Mutating a nanobody against a helix-turn-helix regulator

A protein surface that mixes charged and hydrophobic side chains poses an awkward problem: a binder gains by covering the greasy parts, but pays for every charge it removes from water without offering a partner. The target here, a helix-turn-helix transcriptional regulator from Lactobacillaceae, presented such a surface. All structures were modelled, and every verdict on binding came from computation rather than measurement.

Target sequence: MGISEKIKQCRKQKNLTQKDLADELHLSRKTISGWENGRGYPDIKSITQLSDIFGISVDDLLRDDNLLEHYADQDKRSLLANKIAQLHII

Starting nanobody: EVQLVESGGGLVQAGGSLRLSCAASGRTSSIFYMGWFRQAPGKERTFVARILIRFGFTYYADSVKGRFTISRDNAKNTVYLQMNSLKPEDTAIYYCAAKPYDAISEDDLYWGQGTQVTVSS

Predicted complex (target, then binder):
């Protein structure tokens, strides 16, 4: 299950609207809608906050996701991988 | 900045109960979640429970599910940990923690001083 589908499913399971989630993250509803429809990907801070809100690990949130492959060039893939490796999520 | 003050620790017999409190002060509007961690002698500090301040969602370590309950009183900026059916392996220093909205790692958390819980058999 990709991250777009996980965000949508987990949000609905928590009975949150896209606006509720956007307000909690200090983002626009359009940003949340974009994530759920594959039109953008959460930054590292947002990933940690989603993990806290949904009660799943960062590893589970990112599992079976093509985030690294979605950043098609190697520089973007390496940058994301380096940021994740530098963070220890509780 | 945020300050956290724990209270409610002590000595209790196995099977007993304790209630921990953690009062937050300072820039409390910046807090994303509050929670509890614990550190047994010679061990690493481990997660116990957290509660998201706005939504009220709660999460527990598997070792405490069904025995511990985290709750909040937003008017007092205070969270509680009700610990029931205590076991000797629950013996530890219990630390209150607060995660601000801009945190990305454990190093960004605010910590209380800790309160000792000792469960005797």
């Amino acid at each position: 299950m990709g991250i777009s589908e996980k965000i949508k499913q987990c949000r609905k399971q928590k009975n949150l609207t896209q606006k509720d989630l956007a307000d909690e993250l200090h983002l626009s509803r359009k940003t949340i809608s974009g994530w759920e429809n594959g039109r953008g990907y959460p930054d590292i801070k947002s990933i940690t906050q989603l993990s806290d809100i949904f009660g799943i690990s960062v590893d589970d949130l990112l599992r079976d996701d093509n985030l690294l492959e979605h950043y098609a060039d190697q520089d973007k893939r390496s940058l994301l991988a380096n940021k994740i490796a530098q963070l220890h999520i509780i | 900045e945020v300050q956290l003050v724990e209270s409610g620790g002590g000595l209790v017999q196995a099977g007993g109960s304790l209630r921990l409190s953690c009062a937050a002060s300072g820039r409390t509007s910046s807090i994303f979640y509050m929670g509890w961690f614990r550190q047994a002698p010679g061990k690493e500090r481990t997660f116990v429970a957290r509660i998201l301040i706005r939504f009220g969602f709660t999460y527990y370590a598997d070792s405490v599910k069904g025995r511990f309950t985290i709750s909040r009183d937003n008017a007092k900026n205070t969270v509680y940990l009700q610990m029931n059916s205590l076991k000797p392996e629950d013996t530890a220093i219990y630390y209150c923690a607060a995660k601000p909205y801009d945190a990305i790692s454990e190093d960004d958390l605010y910590w209380g001083q800790g309160t000792q819980v000792t469960v005797s058999s």

Numbering runs sequentially along each chain and follows no antibody scheme. Each mutant was built on the best design so far and compared with it.

The first mutant, p.Ile104Val + p.Ser105Gln, altered the binder's CDR3 loop, where Ile104 lay against target Lys45 and Ser105 had no steady partner. The modelled complex seemed more loosely bound. No reliable binding geometry emerged, so the contacts could not explain the loss, and the starting design was retained.

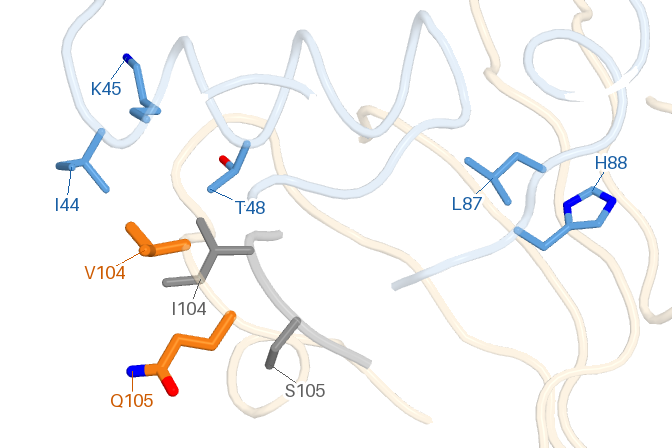
The p.Ile104Val + p.Ser105Gln site, with old side chains in gray, new ones in orange, and target residues, including Ile44, Lys45 and Thr48, in blue. These views use one predicted model apiece and draw its polar contacts as dashes; the text counts only contacts that most of the models share.

In p.Tyr101Phe + p.Ile104Val, the same valine was paired with a change at CDR3 Tyr101, which had hydrogen-bonded to target Glu24, touched His26 and bonded through its backbone to Gln49. Predicted binding improved, and both mutations were kept. Phe101 gave up Glu24 but rested against target Leu25, His26 and Gln49, with its backbone bond intact, while Val104 still met Lys45. A ring without the hydroxyl may have suited that patch better, although neither mutation was tested alone.

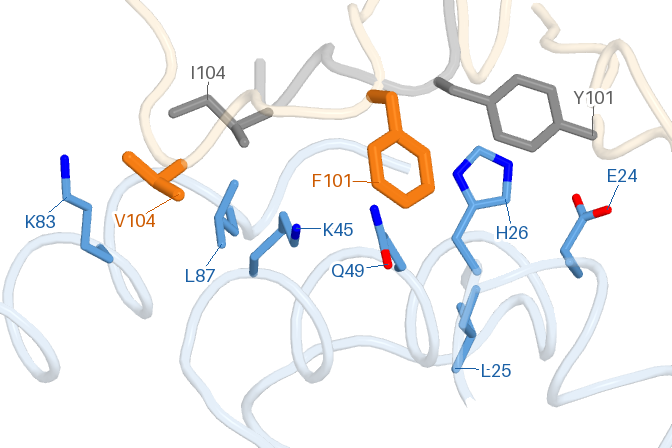
The p.Tyr101Phe + p.Ile104Val site, with target residues including Glu24, Leu25, His26, Lys45 and Gln49.

Next, p.Tyr33Arg replaced a CDR1 ring that leaned on target Asp52. In silico, affinity rose, and the arginine was carried forward. Arg33 preserved the contact and added a salt bridge, an attraction between opposite charges. Binder Lys99 also settled against Asp52, while binder Arg50 lost its hydrogen bond to that residue's backbone. A positive partner probably compensated the covered carboxylate better than a ring had.

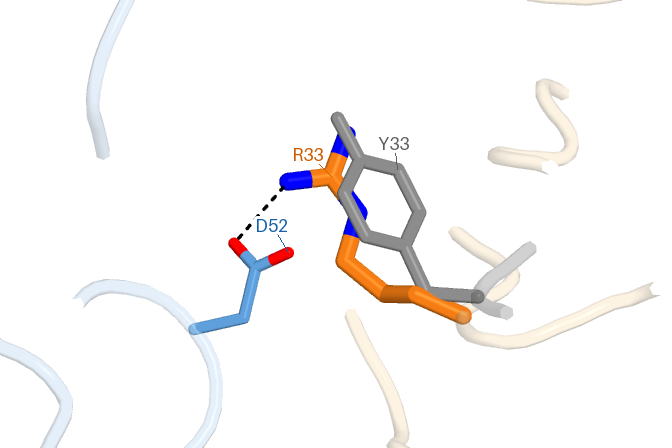
The p.Tyr33Arg mutation beside target Asp52.

The mutant p.Phe32Ile + p.Phe101Ile exchanged two rings for branched chains. Phe32 in CDR1 had spanned target Glu24, Gln49, Asp52 and Ile53, and Phe101 had covered Leu25, His26, Lys45 and Gln49. The predicted complex seemed far more loosely bound, and the nanobody could not be placed with confidence. Isoleucine may have lacked the breadth for these surfaces, but the two effects could not be separated.

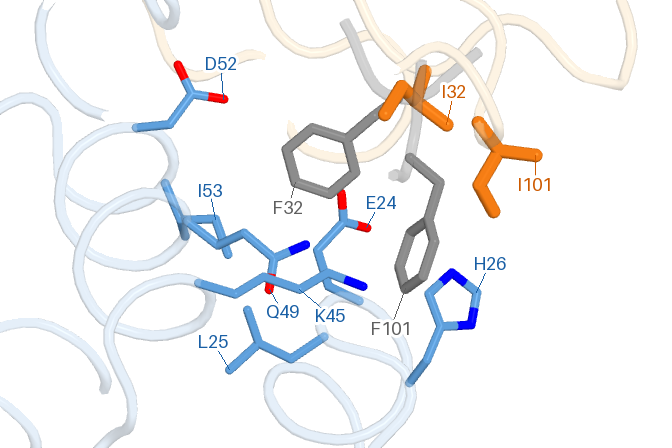
The p.Phe32Ile + p.Phe101Ile pair among target residues including Glu24, His26, Gln49 and Ile53.

With p.Phe101Arg + p.Asp102Gly, that same CDR3 ring changed along with its neighbour, which only grazed target Lys45. Computed binding weakened. Arg101 formed a salt bridge with target Glu24 and hydrogen bonds to its backbone and to His26, and the Gly102 backbone bonded to Gln49. Other polar contacts appeared too, but binder Tyr59 lost target Lys14 and Phe54. The new bonds perhaps failed to repay the lost packing and the cost of shedding water.

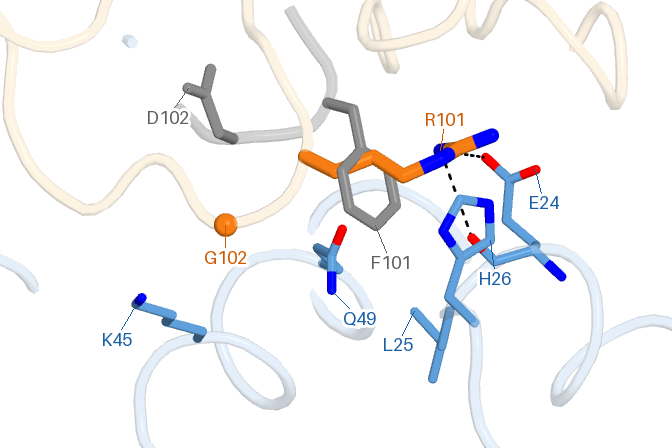
The p.Phe101Arg + p.Asp102Gly pair with target Glu24, Leu25, His26, Lys45 and Gln49.

The mutant p.Phe32Tyr + p.Leu52Trp enlarged a CDR1 and a CDR2 residue that both contacted target Asp52 and Ile53. Affinity was predicted to fall sharply. No dependable arrangement of the complex was found. Crowding was a plausible cause, though either mutation could have been responsible.

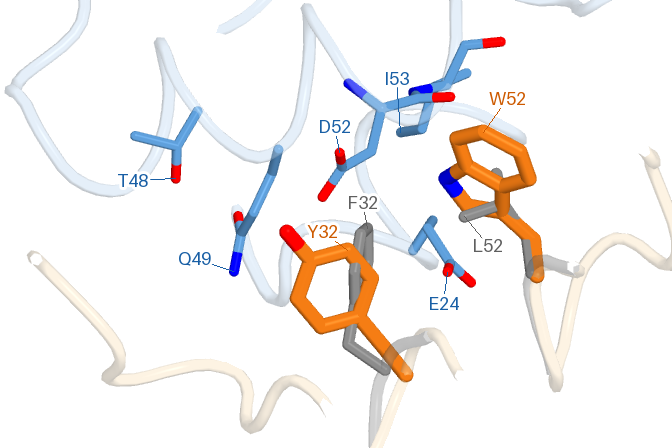
The p.Phe32Tyr + p.Leu52Trp mutant laid onto the earlier design's pose, near target Glu24, Gln49, Asp52 and Ile53.

In CDR2, p.Tyr59Ile replaced a residue that hydrogen-bonded to target Lys14 and the Ile53 backbone while lying over Phe54 and Gly55. The modelled complex seemed looser. Ile59 reached only Gly55, suggesting that the position benefited from tyrosine's combination of a broad ring and a polar tip.

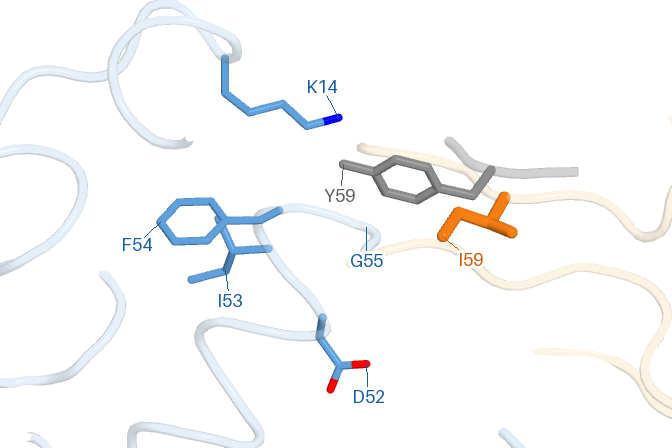
The p.Tyr59Ile mutation with target Lys14, Ile53, Phe54 and Gly55.

Back in CDR3, p.Asp102Leu put a hydrocarbon side chain where an acid had brushed target Lys45. Predicted binding was much weaker than for the best design so far, and the model gave no trustworthy placement. Losing a negative charge near the lysine may have mattered, but so light a contact did not explain so large a drop.

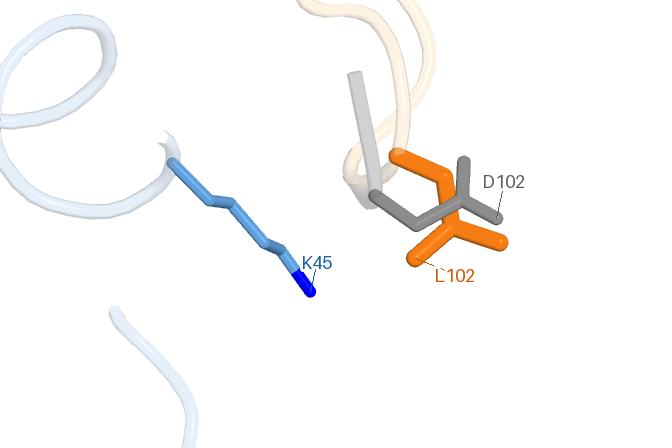
The p.Asp102Leu mutation beside target Lys45.

The mutation p.Phe55Leu trimmed a CDR2 residue that sat against target Leu16, Glu24 and Ile53. In silico, affinity rose greatly, and this became the best design so far. Leu55 retained Glu24 and Ile53 but not Leu16, and binder Arg54 let go of target Asp23. These losses did not explain the gain, though leucine may have fitted the space with less strain.

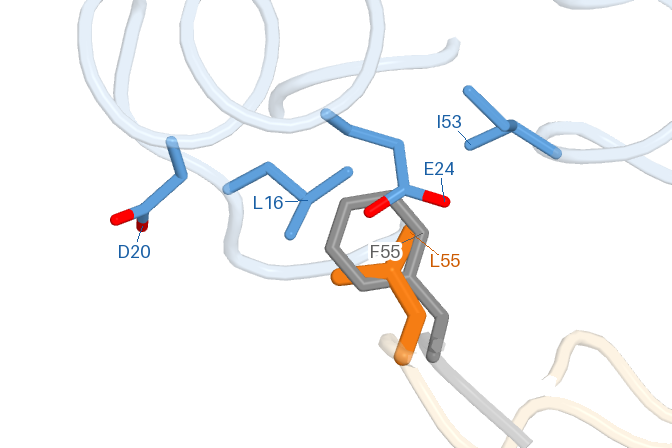
The p.Phe55Leu mutation with target Leu16, Asp20, Glu24 and Ile53.

Then p.Asp102Glu lengthened the CDR3 acid, which in the updated model formed a salt bridge with target Lys45. The predicted complex seemed about as tightly bound, and aspartate stayed. Glu102 only skimmed the lysine, so keeping a negative or water-friendly side chain may have mattered more than the exact bridge.

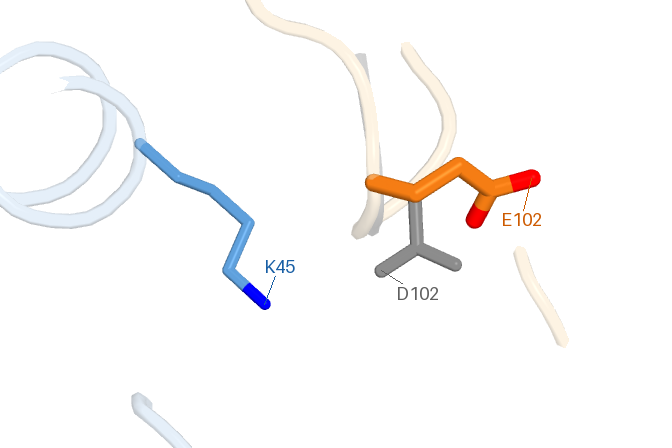
The p.Asp102Glu mutation beside target Lys45.

With p.Phe57Leu, another CDR2 ring was replaced, this one contacting target Lys14, Leu16 and Ile53. Computed binding weakened. Leu57 made only a glancing contact with Ile53, apparently lacking the reach to cover the patch. The same substitution had thus given opposite results two residues apart.

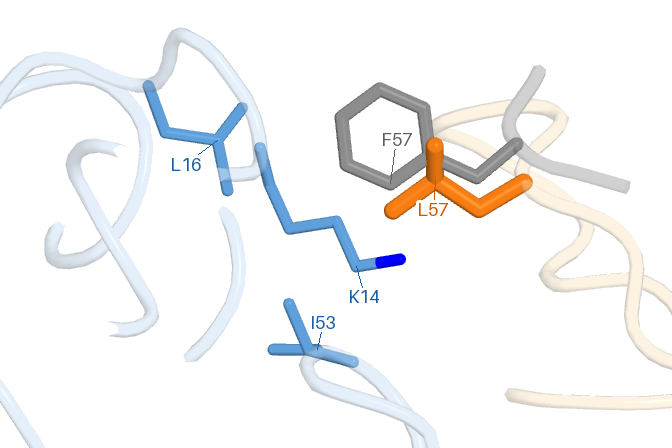
The p.Phe57Leu mutation with target Lys14, Leu16 and Ile53.

The mutation p.Leu55Thr put a smaller, polar residue where leucine met target Glu24 and Ile53. Expected affinity dropped steeply. Thr55 lost Ile53 and scarcely reached Glu24. Taken with the phenylalanine result, this suggested a preference for a hydrophobic side chain of intermediate size.

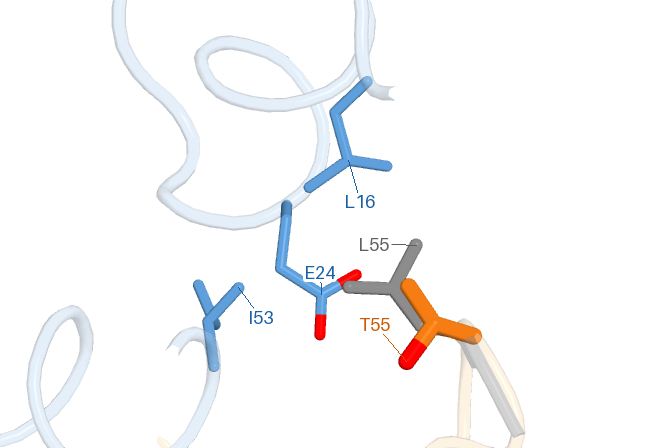
The p.Leu55Thr mutation with target Leu16, Glu24 and Ile53.

In p.Ser105Arg, a long, charged side chain replaced a CDR3 serine that now lightly touched target Ile90. The modelled complex seemed about as tightly bound as before, and serine remained. Arg105 found no lasting partner and probably faced solvent.

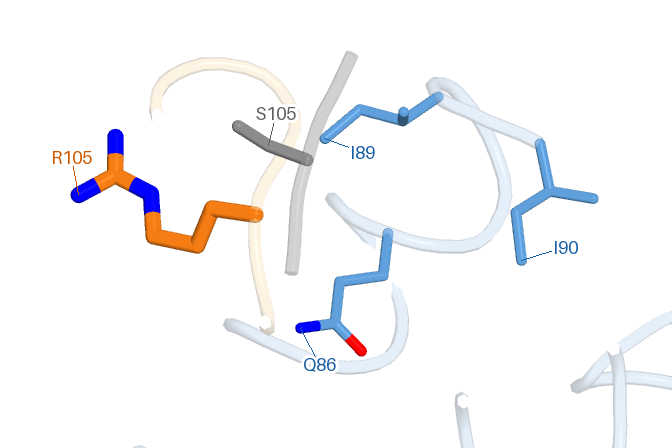
The p.Ser105Arg mutation with target Gln86, Ile89 and Ile90.

The mutation p.Phe101Pro removed the CDR3 aromatic ring from target Leu25, His26 and Gln49. Predicted binding weakened. Pro101 kept the backbone hydrogen bond to Gln49 but none of the packing, while binder Ala103 and Glu106 gained contacts with target Thr48 and Ile89, respectively. This single mutation supported a role for the ring itself, although proline could also have reshaped the loop.

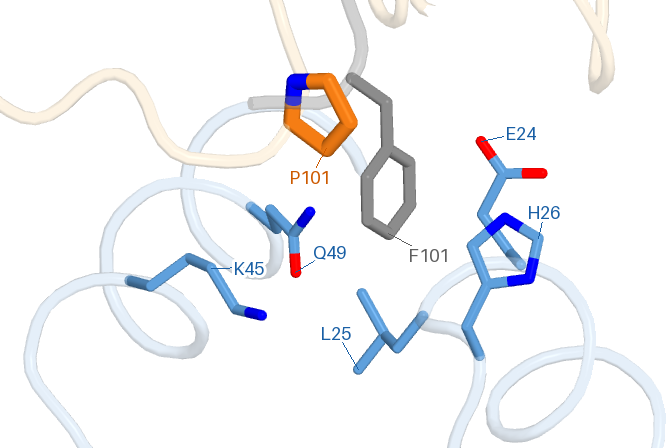
The p.Phe101Pro mutation with target residues including Leu25, His26 and Gln49.

In CDR2, p.Leu52Asn swapped the leucine against target Asp52 and Ile53 for a polar residue of similar size. In silico, affinity fell greatly. Asn52 hydrogen-bonded to target Glu24 but lost both original contacts, probably a poor trade for hydrophobic cover over Ile53.

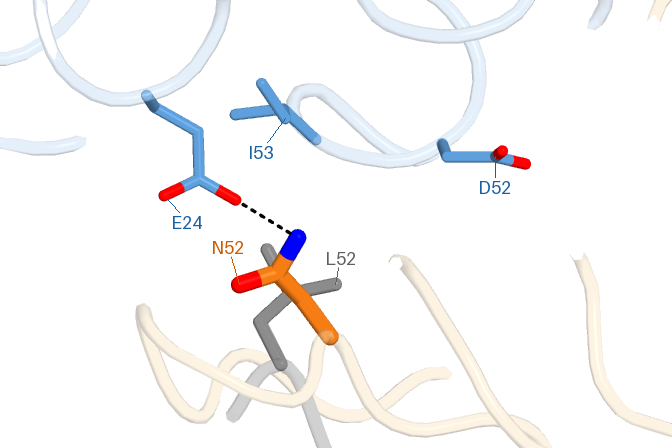
The p.Leu52Asn mutation with target Glu24, Asp52 and Ile53.

The mutation p.Lys99Asp reversed the charge of a CDR3 residue that hydrogen-bonded to target Thr48 and formed a salt bridge with Asp52. The predicted complex seemed far looser. No convincing pose remained, but the likely reason was that an attraction to target Asp52 had become a repulsion.

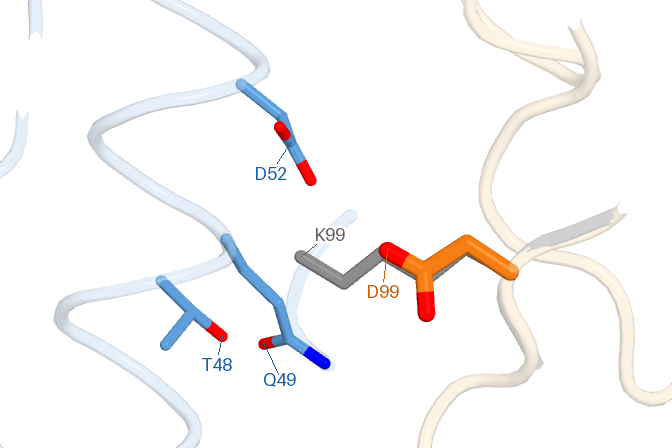
The p.Lys99Asp mutant laid onto the earlier design's pose, with target Thr48, Gln49 and Asp52.

With p.Leu52Arg, a positive side chain replaced the CDR2 leucine resting on target Asp52 and Ile53. Computed binding weakened severely, and the nanobody's placement became uncertain. Despite the nearby acid, arginine was probably too long and polar here, particularly with binder Arg33 and Lys99 already paired to that charge.

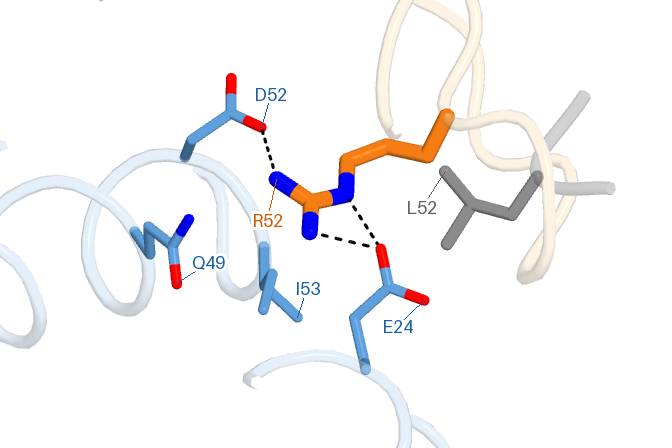
The p.Leu52Arg mutation with target Glu24, Gln49, Asp52 and Ile53.

The best design overall carried p.Tyr33Arg + p.Phe55Leu + p.Tyr101Phe + p.Ile104Val. It was predicted to bind far better than the starting nanobody, and its interface was modelled with confidence.

Final nanobody: EVQLVESGGGLVQAGGSLRLSCAASGRTSSIFRMGWFRQAPGKERTFVARILIRLGFTYYADSVKGRFTISRDNAKNTVYLQMNSLKPEDTAIYYCAAKPFDAVSEDDLYWGQGTQVTVSS

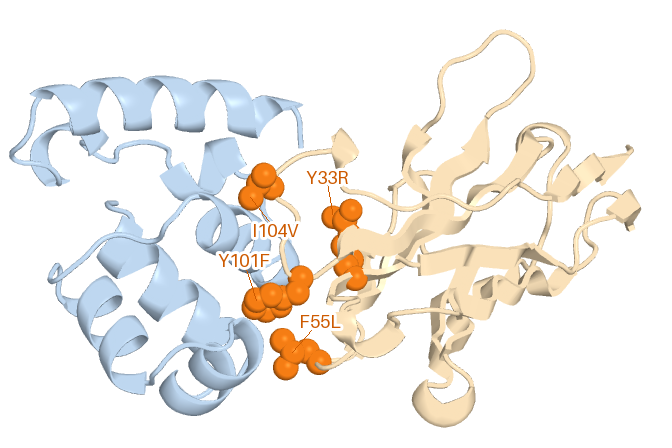
The whole final complex, with the target in pale blue, the binder in pale orange, and side chains that differ from the start as orange spheres.

Taken together, the predictions favored hydrophobic cover around target Ile53 and positive partners for target Asp52. On the binder, Phe32, Leu52, Leu55 and Phe57 supplied the cover, with leucine preferred at 52 and 55 and a ring at 57, while Arg33 and Lys99 supplied the charge. The predictions also favored tyrosine at binder position 59 for its hydrogen bonds and packing, phenylalanine at 101 against target Leu25, His26 and Gln49, and either acid at 102 near target Lys45. Binder position 105 accepted serine or arginine. The changes to avoid, by these predictions, were polar residues at 52 or 55, an acid at 99, leucine at 102, enlarging 32 and 52 together, and giving up the aromatic rings at 57, 59 or 101.